# Side-chain substitutions in a minibinder against TonB

The target is the energy transducer TonB from Parvibaculum sp.

Target sequence: PRNAPAFRLASPAPMPPVEAPSAPSISAETRAAGIRAYGSLVWRRIAERKPKGIHLPGTAYVNFALTDEGAIAAIRVARSSGNPELDAMALRTIEAAAPFDPPPPGLTSQDLVFEIPFNFR

Starting minibinder: NPSLEELFKEFVKKYGNEELAKKFFSKENFEEFKKELGLSDEEALEELKFFFEWLAKQLGLDKKLKQ

In silico complex, binder last:
Amino acid sequence: PRNAPAFRLASPAPMPPVEAPSAPSISAETRAAGIRAYGSLVWRRIAERKPKGIHLPGTAYVNFALTDEGAIAAIRVARSSGNPELDAMALRTIEAAAPFDPPPPGLTSQDLVFEIPFNFR
Amino acid sequence: NPSLEELFKEFVKKYGNEELAKKFFSKENFEEFKKELGLSDEEALEELKFFFEWLAKQLGLDKKLKQ
């Protein structure tokens, strides 16, 4: 399944070595804060799109990757809920939440890979 | 029932990074996270755990070999 030039964003060098001035690179703390803040926005956007009034047992884990523009580059069910309808709703919800806000600068493609539990309890 | 304090302690024990744990498991951050997701306290604590486990992986903190 040779699919997805868009799914091959894992290789690019991070932005810091662009012979940036001796000014500090993104610190580990700044990067951590950025990842946390962006992840929270992604989680929230998905929650806003989550169908209401549905109550199903089970939890699906969905793995997805975003581009530096906030679009979905890849998506799959990493761990099935045991319920194909729940799994499908999880995928649809995340796809409907895209495109997400563009991530802040300084994040790598690995920073934009998410795994989110999805349930309707 | 695990509390926010228990999650903080588990994070520090597992990942060895108290400064990040203070940022992630503050009461202010939890309340904001809970409101944004529309969840009960118990649901929000579970989601926060998953969110920060994901975050720890992104930051390389889940690898004890890393300095």

All structures and binding outcomes described here come from computation, and none has been measured.

## Helix 4 and its neighbours

The first design is F33G+F51V. Binder Phe33 grazes target Ser40 and Trp43, while Phe51 rests against both and against Arg36 and Gly39. Predicted affinity turns out lower, so the starting sequence remains the parent. No reliable binding pose emerges, perhaps because both substitutions remove nonpolar bulk.

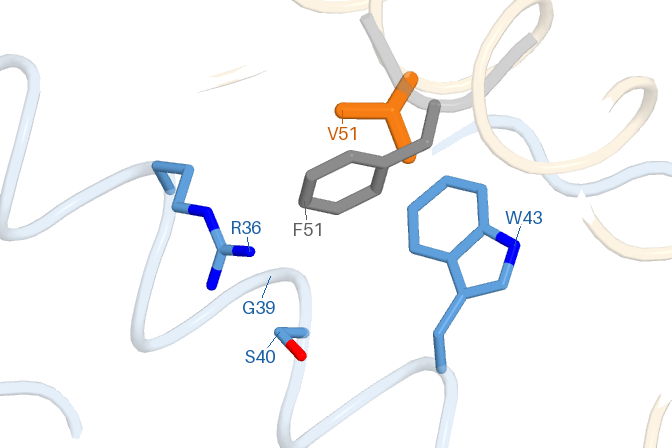
F51V overlaid on the parent's pose, with the old side chain gray, the new one orange, and target Arg36, Gly39, Ser40 and Trp43 blue. Throughout, dashed lines are the polar contacts of just the one model drawn; the text goes by what most predictions agree on, which may be fewer bonds.

F50K replaces a binder ring that lies against target Pro117. Against the parent, this variant loses on modelled affinity. Its placement is uncertain, but lysine may be unwelcome near a target surface rich in positive charge.

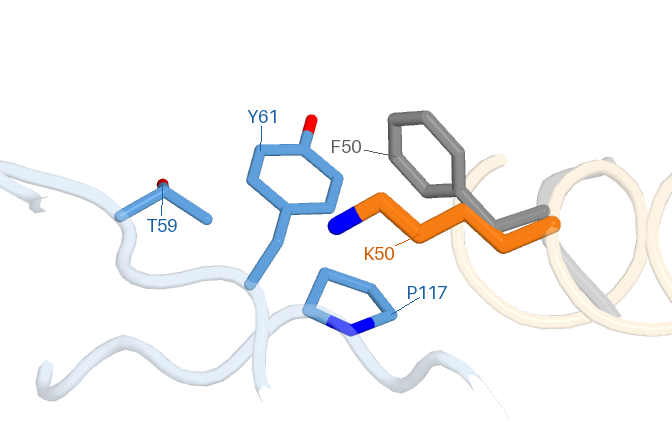
F50K overlaid near target Thr59, Tyr61 and Pro117.

F51I+L59N alters binder Phe51 again, along with Leu59, which touches target Ala32. The design is predicted to underperform the parent. It has no dependable pose, and either substitution could weaken nonpolar packing.

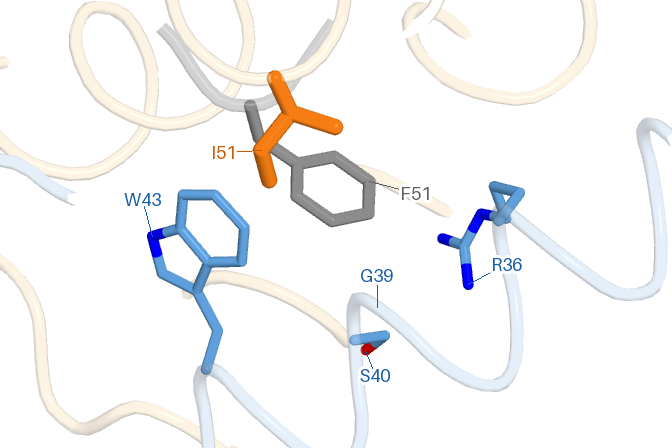
F51I overlaid near target Arg36, Gly39, Ser40 and Trp43.

K23E+W54R changes binder Lys23, which pairs with target Glu29, and Trp54, which contacts target Ile35, Gly39, Trp43 and Phe114 and hydrogen-bonds to the Val113 backbone. Computed affinity comes out lower. The complex is poorly defined, plausibly because arginine brings charge into a largely nonpolar site, although the two effects cannot be separated.

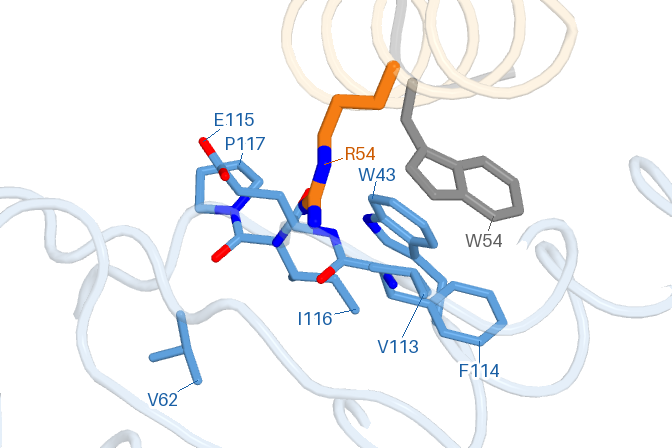
W54R overlaid near target Trp43, Val113, Phe114 and Ile116.

F24Y adds a hydroxyl to the binder ring resting on target Arg36. The variant wins on predicted affinity and becomes the parent. Tyr24 keeps no stable target contact, and binder Glu36 stops packing against target Arg44, so the contacts do not explain the gain.

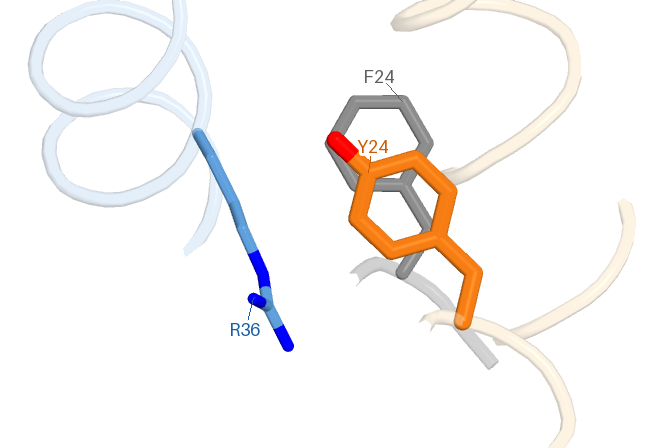
F24Y beside target Arg36.

In L37E+F51W, the binder residues replaced are Leu37, now against target Arg44, and Phe51, still on the target helix between Arg36 and Trp43. This design is expected to fall far short of the parent. No convincing pose is found; tryptophan may be too large, or glutamate a poor substitute for leucine's packing.

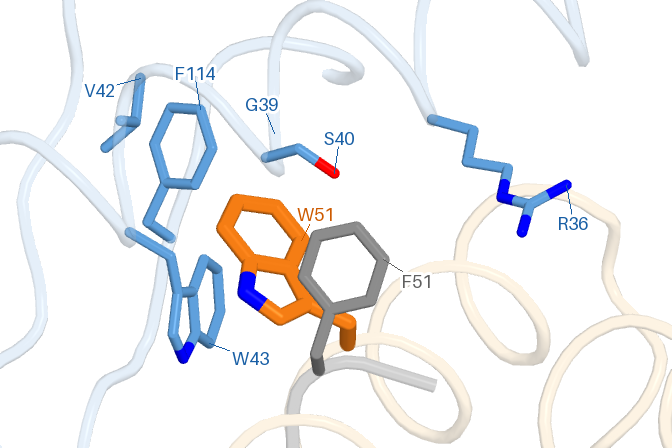
F51W overlaid near target Arg36, Ser40, Trp43 and Phe114.

E46Q neutralizes binder Glu46, which only brushes target Asn119. Predicted affinity is essentially unchanged, and the parent is retained. Gln46 lightly touches target Arg121, suggesting that the position contributes little in this pose.

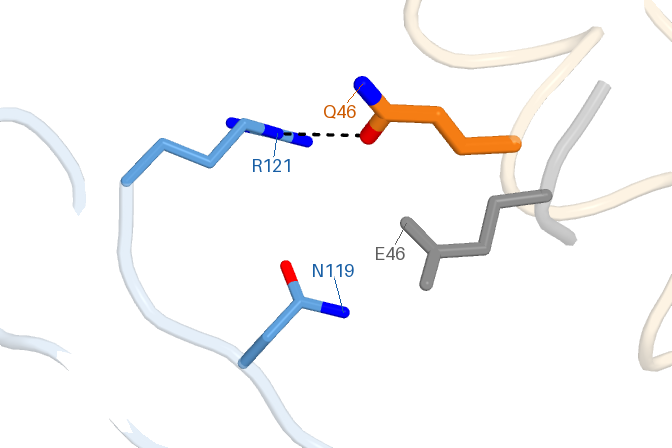
E46Q beside target Asn119 and Arg121.

F51M+W54F changes two binder aromatics that share target Gly39 and Trp43. Against the parent, the variant loses heavily on modelled affinity. It cannot be placed reliably. Phenylalanine lacks tryptophan's breadth and hydrogen-bond donor, which may contribute.

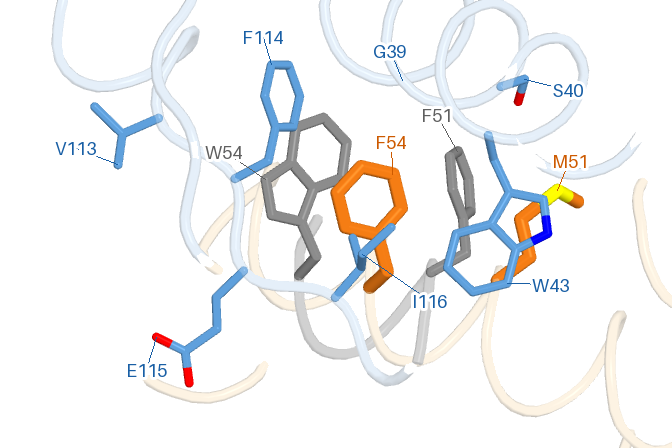
F51M+W54F with target Gly39, Ser40, Trp43 and Phe114.

F50D+F51M combines the same methionine with replacement of binder Phe50, the ring on target Pro117. The design is predicted to outbind the parent and is carried forward.

The pose shifts. Binder Asp50 lies against target Trp43 and forms a salt bridge with Arg121, while binder Met51 covers target Ser40 and Trp43. Binder Leu20 and Leu37 reach target Arg36 and Ala47, respectively. There are apparent costs: binder Trp54 and Leu55 leave target Ile35, the hydrogen bond from Trp54 to target Val113 disappears, and binder Glu36 approaches the like-charged target Glu48. The salt bridge and a flexible methionine may together favor the new arrangement. Since F51M also appears in the preceding design, its value probably depends on its neighbours.

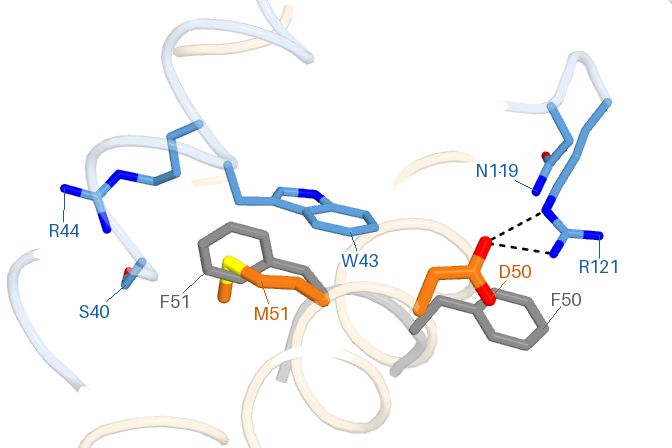
F50D+F51M with target Ser40, Trp43 and Arg121, the old binder overlaid on the new pose.

## Helices 2 and 3 and the periphery

K63E reverses the charge of binder Lys63, which has no persistent target contact. Computed affinity turns out about the same, and the substitution is not kept. Glu63 also lacks a partner. Binder Glu46 gains a salt bridge to target Arg121, and binder Asp50 a hydrogen bond to target Asn119, without evident benefit.

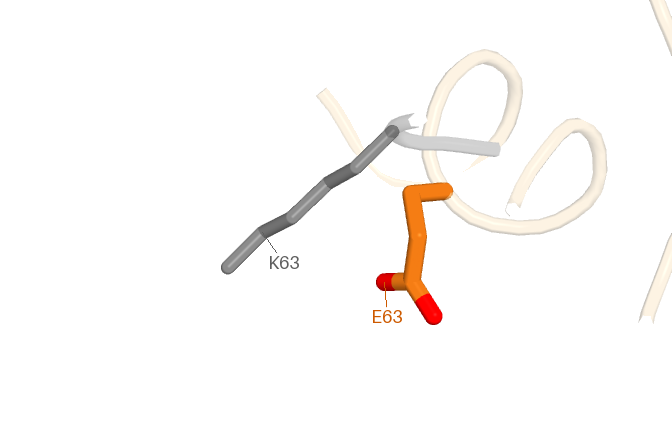
K63E, with no target residue near enough to draw.

K23E+Y24F changes binder Lys23, now without a steady partner, and Tyr24, which skims target Arg36. The variant wins on predicted affinity and replaces the parent. Both new side chains pack against Arg36, and Glu23 forms a salt bridge with it. The Glu46 and Asp50 contacts seen with K63E appear again, while binder Gln58 loses a hydrogen bond to the target Val113 backbone. Charge pairing with Arg36 is a likely contributor, though neither substitution is isolated.

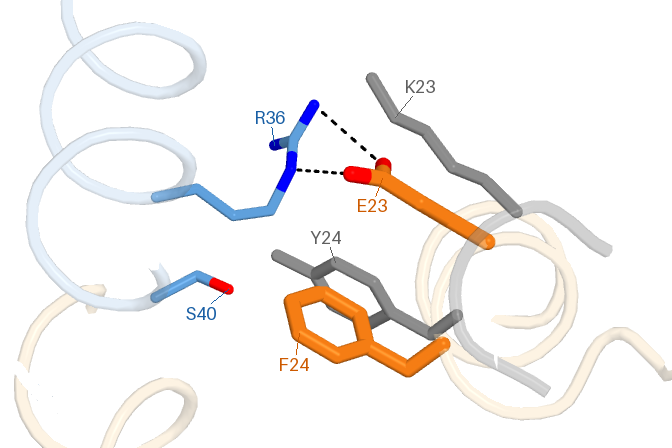
K23E+Y24F beside target Arg36 and Ser40.

F52M replaces binder Phe52, which began against target Arg36 but no longer holds any target contact. This design is expected to outbind the parent and takes its place. Met52 also stays off the target. Binder Phe24 gains target Ser40, while binder Gly38, Leu55 and Leu59 lose contacts with target Lys52, Ser40 and Arg36, respectively. These changes offer no clear explanation, and the effect may be indirect, through packing within the binder.

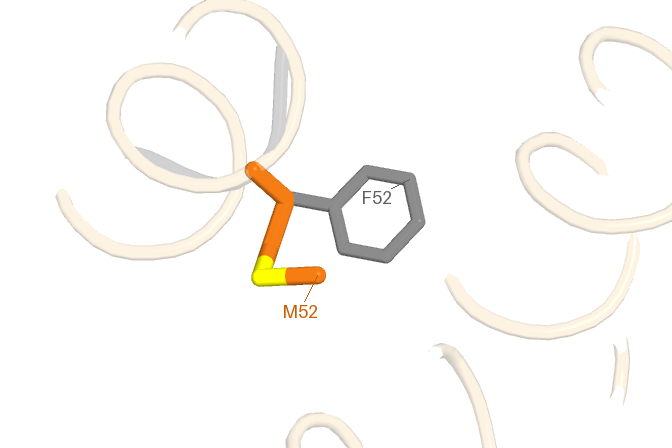
F52M, with no target residue close enough to show.

F11Y+E23K alters binder Phe11, which has no stable target contact, and Glu23, the partner of target Arg36. Modelled affinity comes out lower. Tyr11 remains unengaged, Lys23 places a positive charge beside Arg36, and binder Asp50 loses its hydrogen bond to target Asn119. Repulsion in place of attraction is the simplest reading, although Tyr11 could contribute.

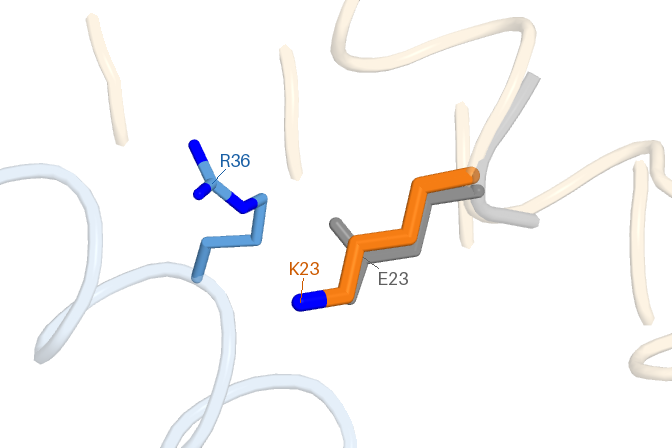
E23K beside target Arg36.

F24V+F33E removes two binder rings, Phe24 from target Arg36 and Ser40, and Phe33 from target Arg44. Against the parent, the variant loses on predicted affinity. Val24 makes no lasting contact, while Glu33 hydrogen-bonds to target Trp43. Binder Glu19 gains a salt bridge to target Arg36, but binder Glu36 loses those to target Arg44 and Arg45. The new polar contacts apparently do not repay these losses.

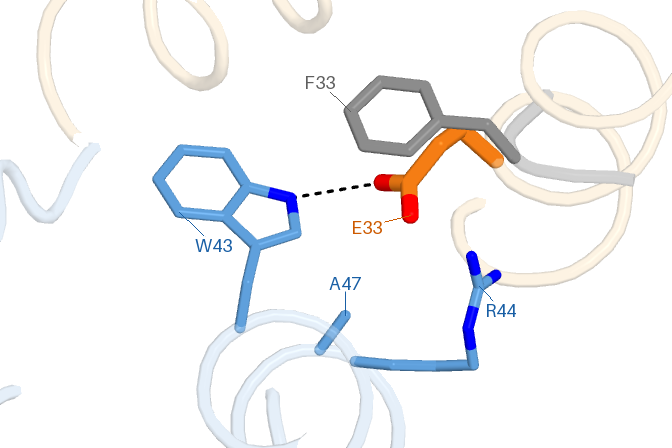
F33E with target Trp43, Arg44 and Ala47.

## The surface around target Trp43

M51F restores the original ring where binder Met51 touches target Ser40 and Trp43. The design is predicted to underperform the parent by a wide margin. Phe51 touches the same residues, and binder Asp50 and Gln58 gain contacts with target Pro117 and Val113. However, binder Phe24, Phe33 and Glu36 lose theirs with target Ser40, Arg44 and Arg45, respectively. This single substitution isolates a preference for methionine in this parent, perhaps because a rigid ring keeps the neighbouring helices from settling.

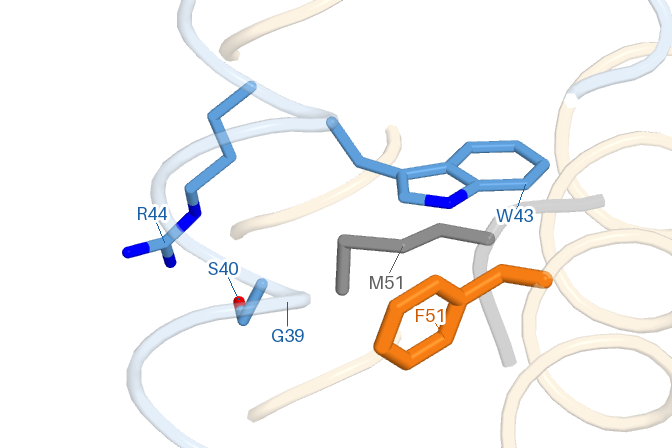
M51F with target Gly39, Ser40, Trp43 and Arg44.

F24D+M51Y replaces the same methionine together with binder Phe24, which lies on target Arg36 and Ser40. Computed affinity turns out much lower. Tyr51 still meets target Ser40 and Trp43, but Asp24 finds no steady partner. Binder Glu36 and Glu46 lose salt bridges to target Arg45 and Arg121, and binder Leu37 leaves target Glu48. A ring at position 51 may again disturb the fit, compounded by lost packing at 24.

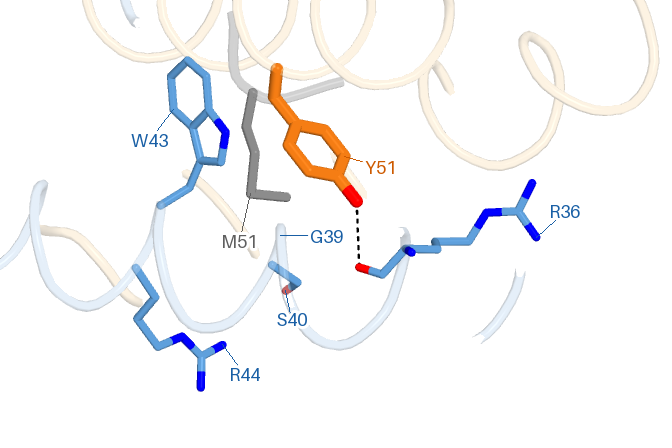
M51Y with target Arg36, Ser40, Trp43 and Arg44.

E47F replaces binder Glu47, which packs against target Trp43 and Ala47, hydrogen-bonds to Trp43 and pairs with target Lys50. Against the parent, the variant loses heavily on predicted affinity. Phe47 preserves the packing but can make neither polar interaction, which probably accounts for much of the loss. Contacts also rearrange elsewhere, with binder Glu36 again parting from target Arg45.

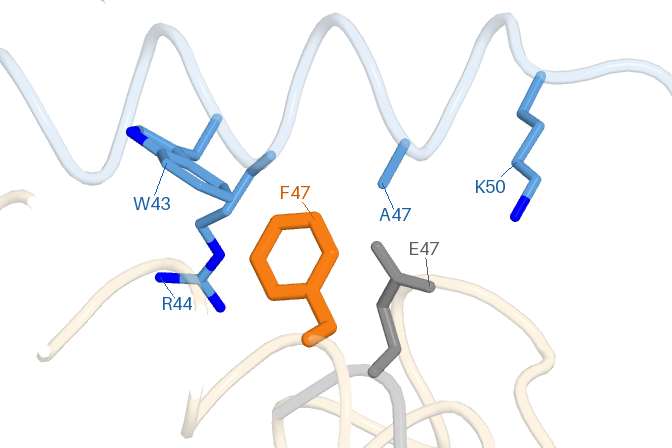
E47F with target Trp43, Arg44, Ala47 and Lys50.

## The interface as a whole

The best design carries K23E+F50D+F51M+F52M, with position 24 back at phenylalanine. It is predicted to bind far better than the starting minibinder, and its interface is modelled with confidence.

Final sequence: NPSLEELFKEFVKKYGNEELAKEFFSKENFEEFKKELGLSDEEALEELKDMMEWLAKQLGLDKKLKQ

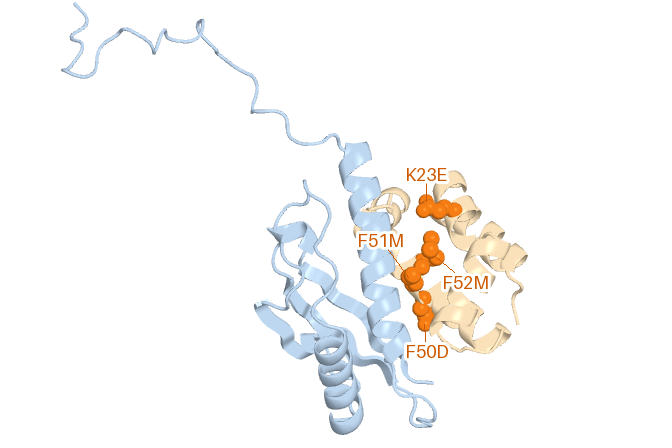
The final complex, with the target pale blue, the binder pale orange and side chains that differ from the start as orange spheres.

The predictions favor nonpolar packing around target Trp43, bordered by acidic side chains that meet the target's positive charges. At the centre, they prefer flexible methionine at binder position 51 and retain Trp54, which spans target Gly39, Trp43, Phe114, Ile116 and Pro117 and hydrogen-bonds to the Glu115 backbone. Binder Phe24 and Phe33 extend the packing along the target helix, while Met52 seems to help indirectly.

Among the binder's acids, Glu47 has the most direct support. Glu23 facing target Arg36 and Asp50 facing target Arg121 are supported by paired substitutions, and binder Glu36 bridges target Arg44 and Arg45. The predictions disfavor lysine at binder position 50 and, in the final pose, lysine at 23 or an aromatic ring at 47 or 51. Designs that give up Trp54 or the rings at 24 and 33 also fare worse, although those substitutions are tested only in combination.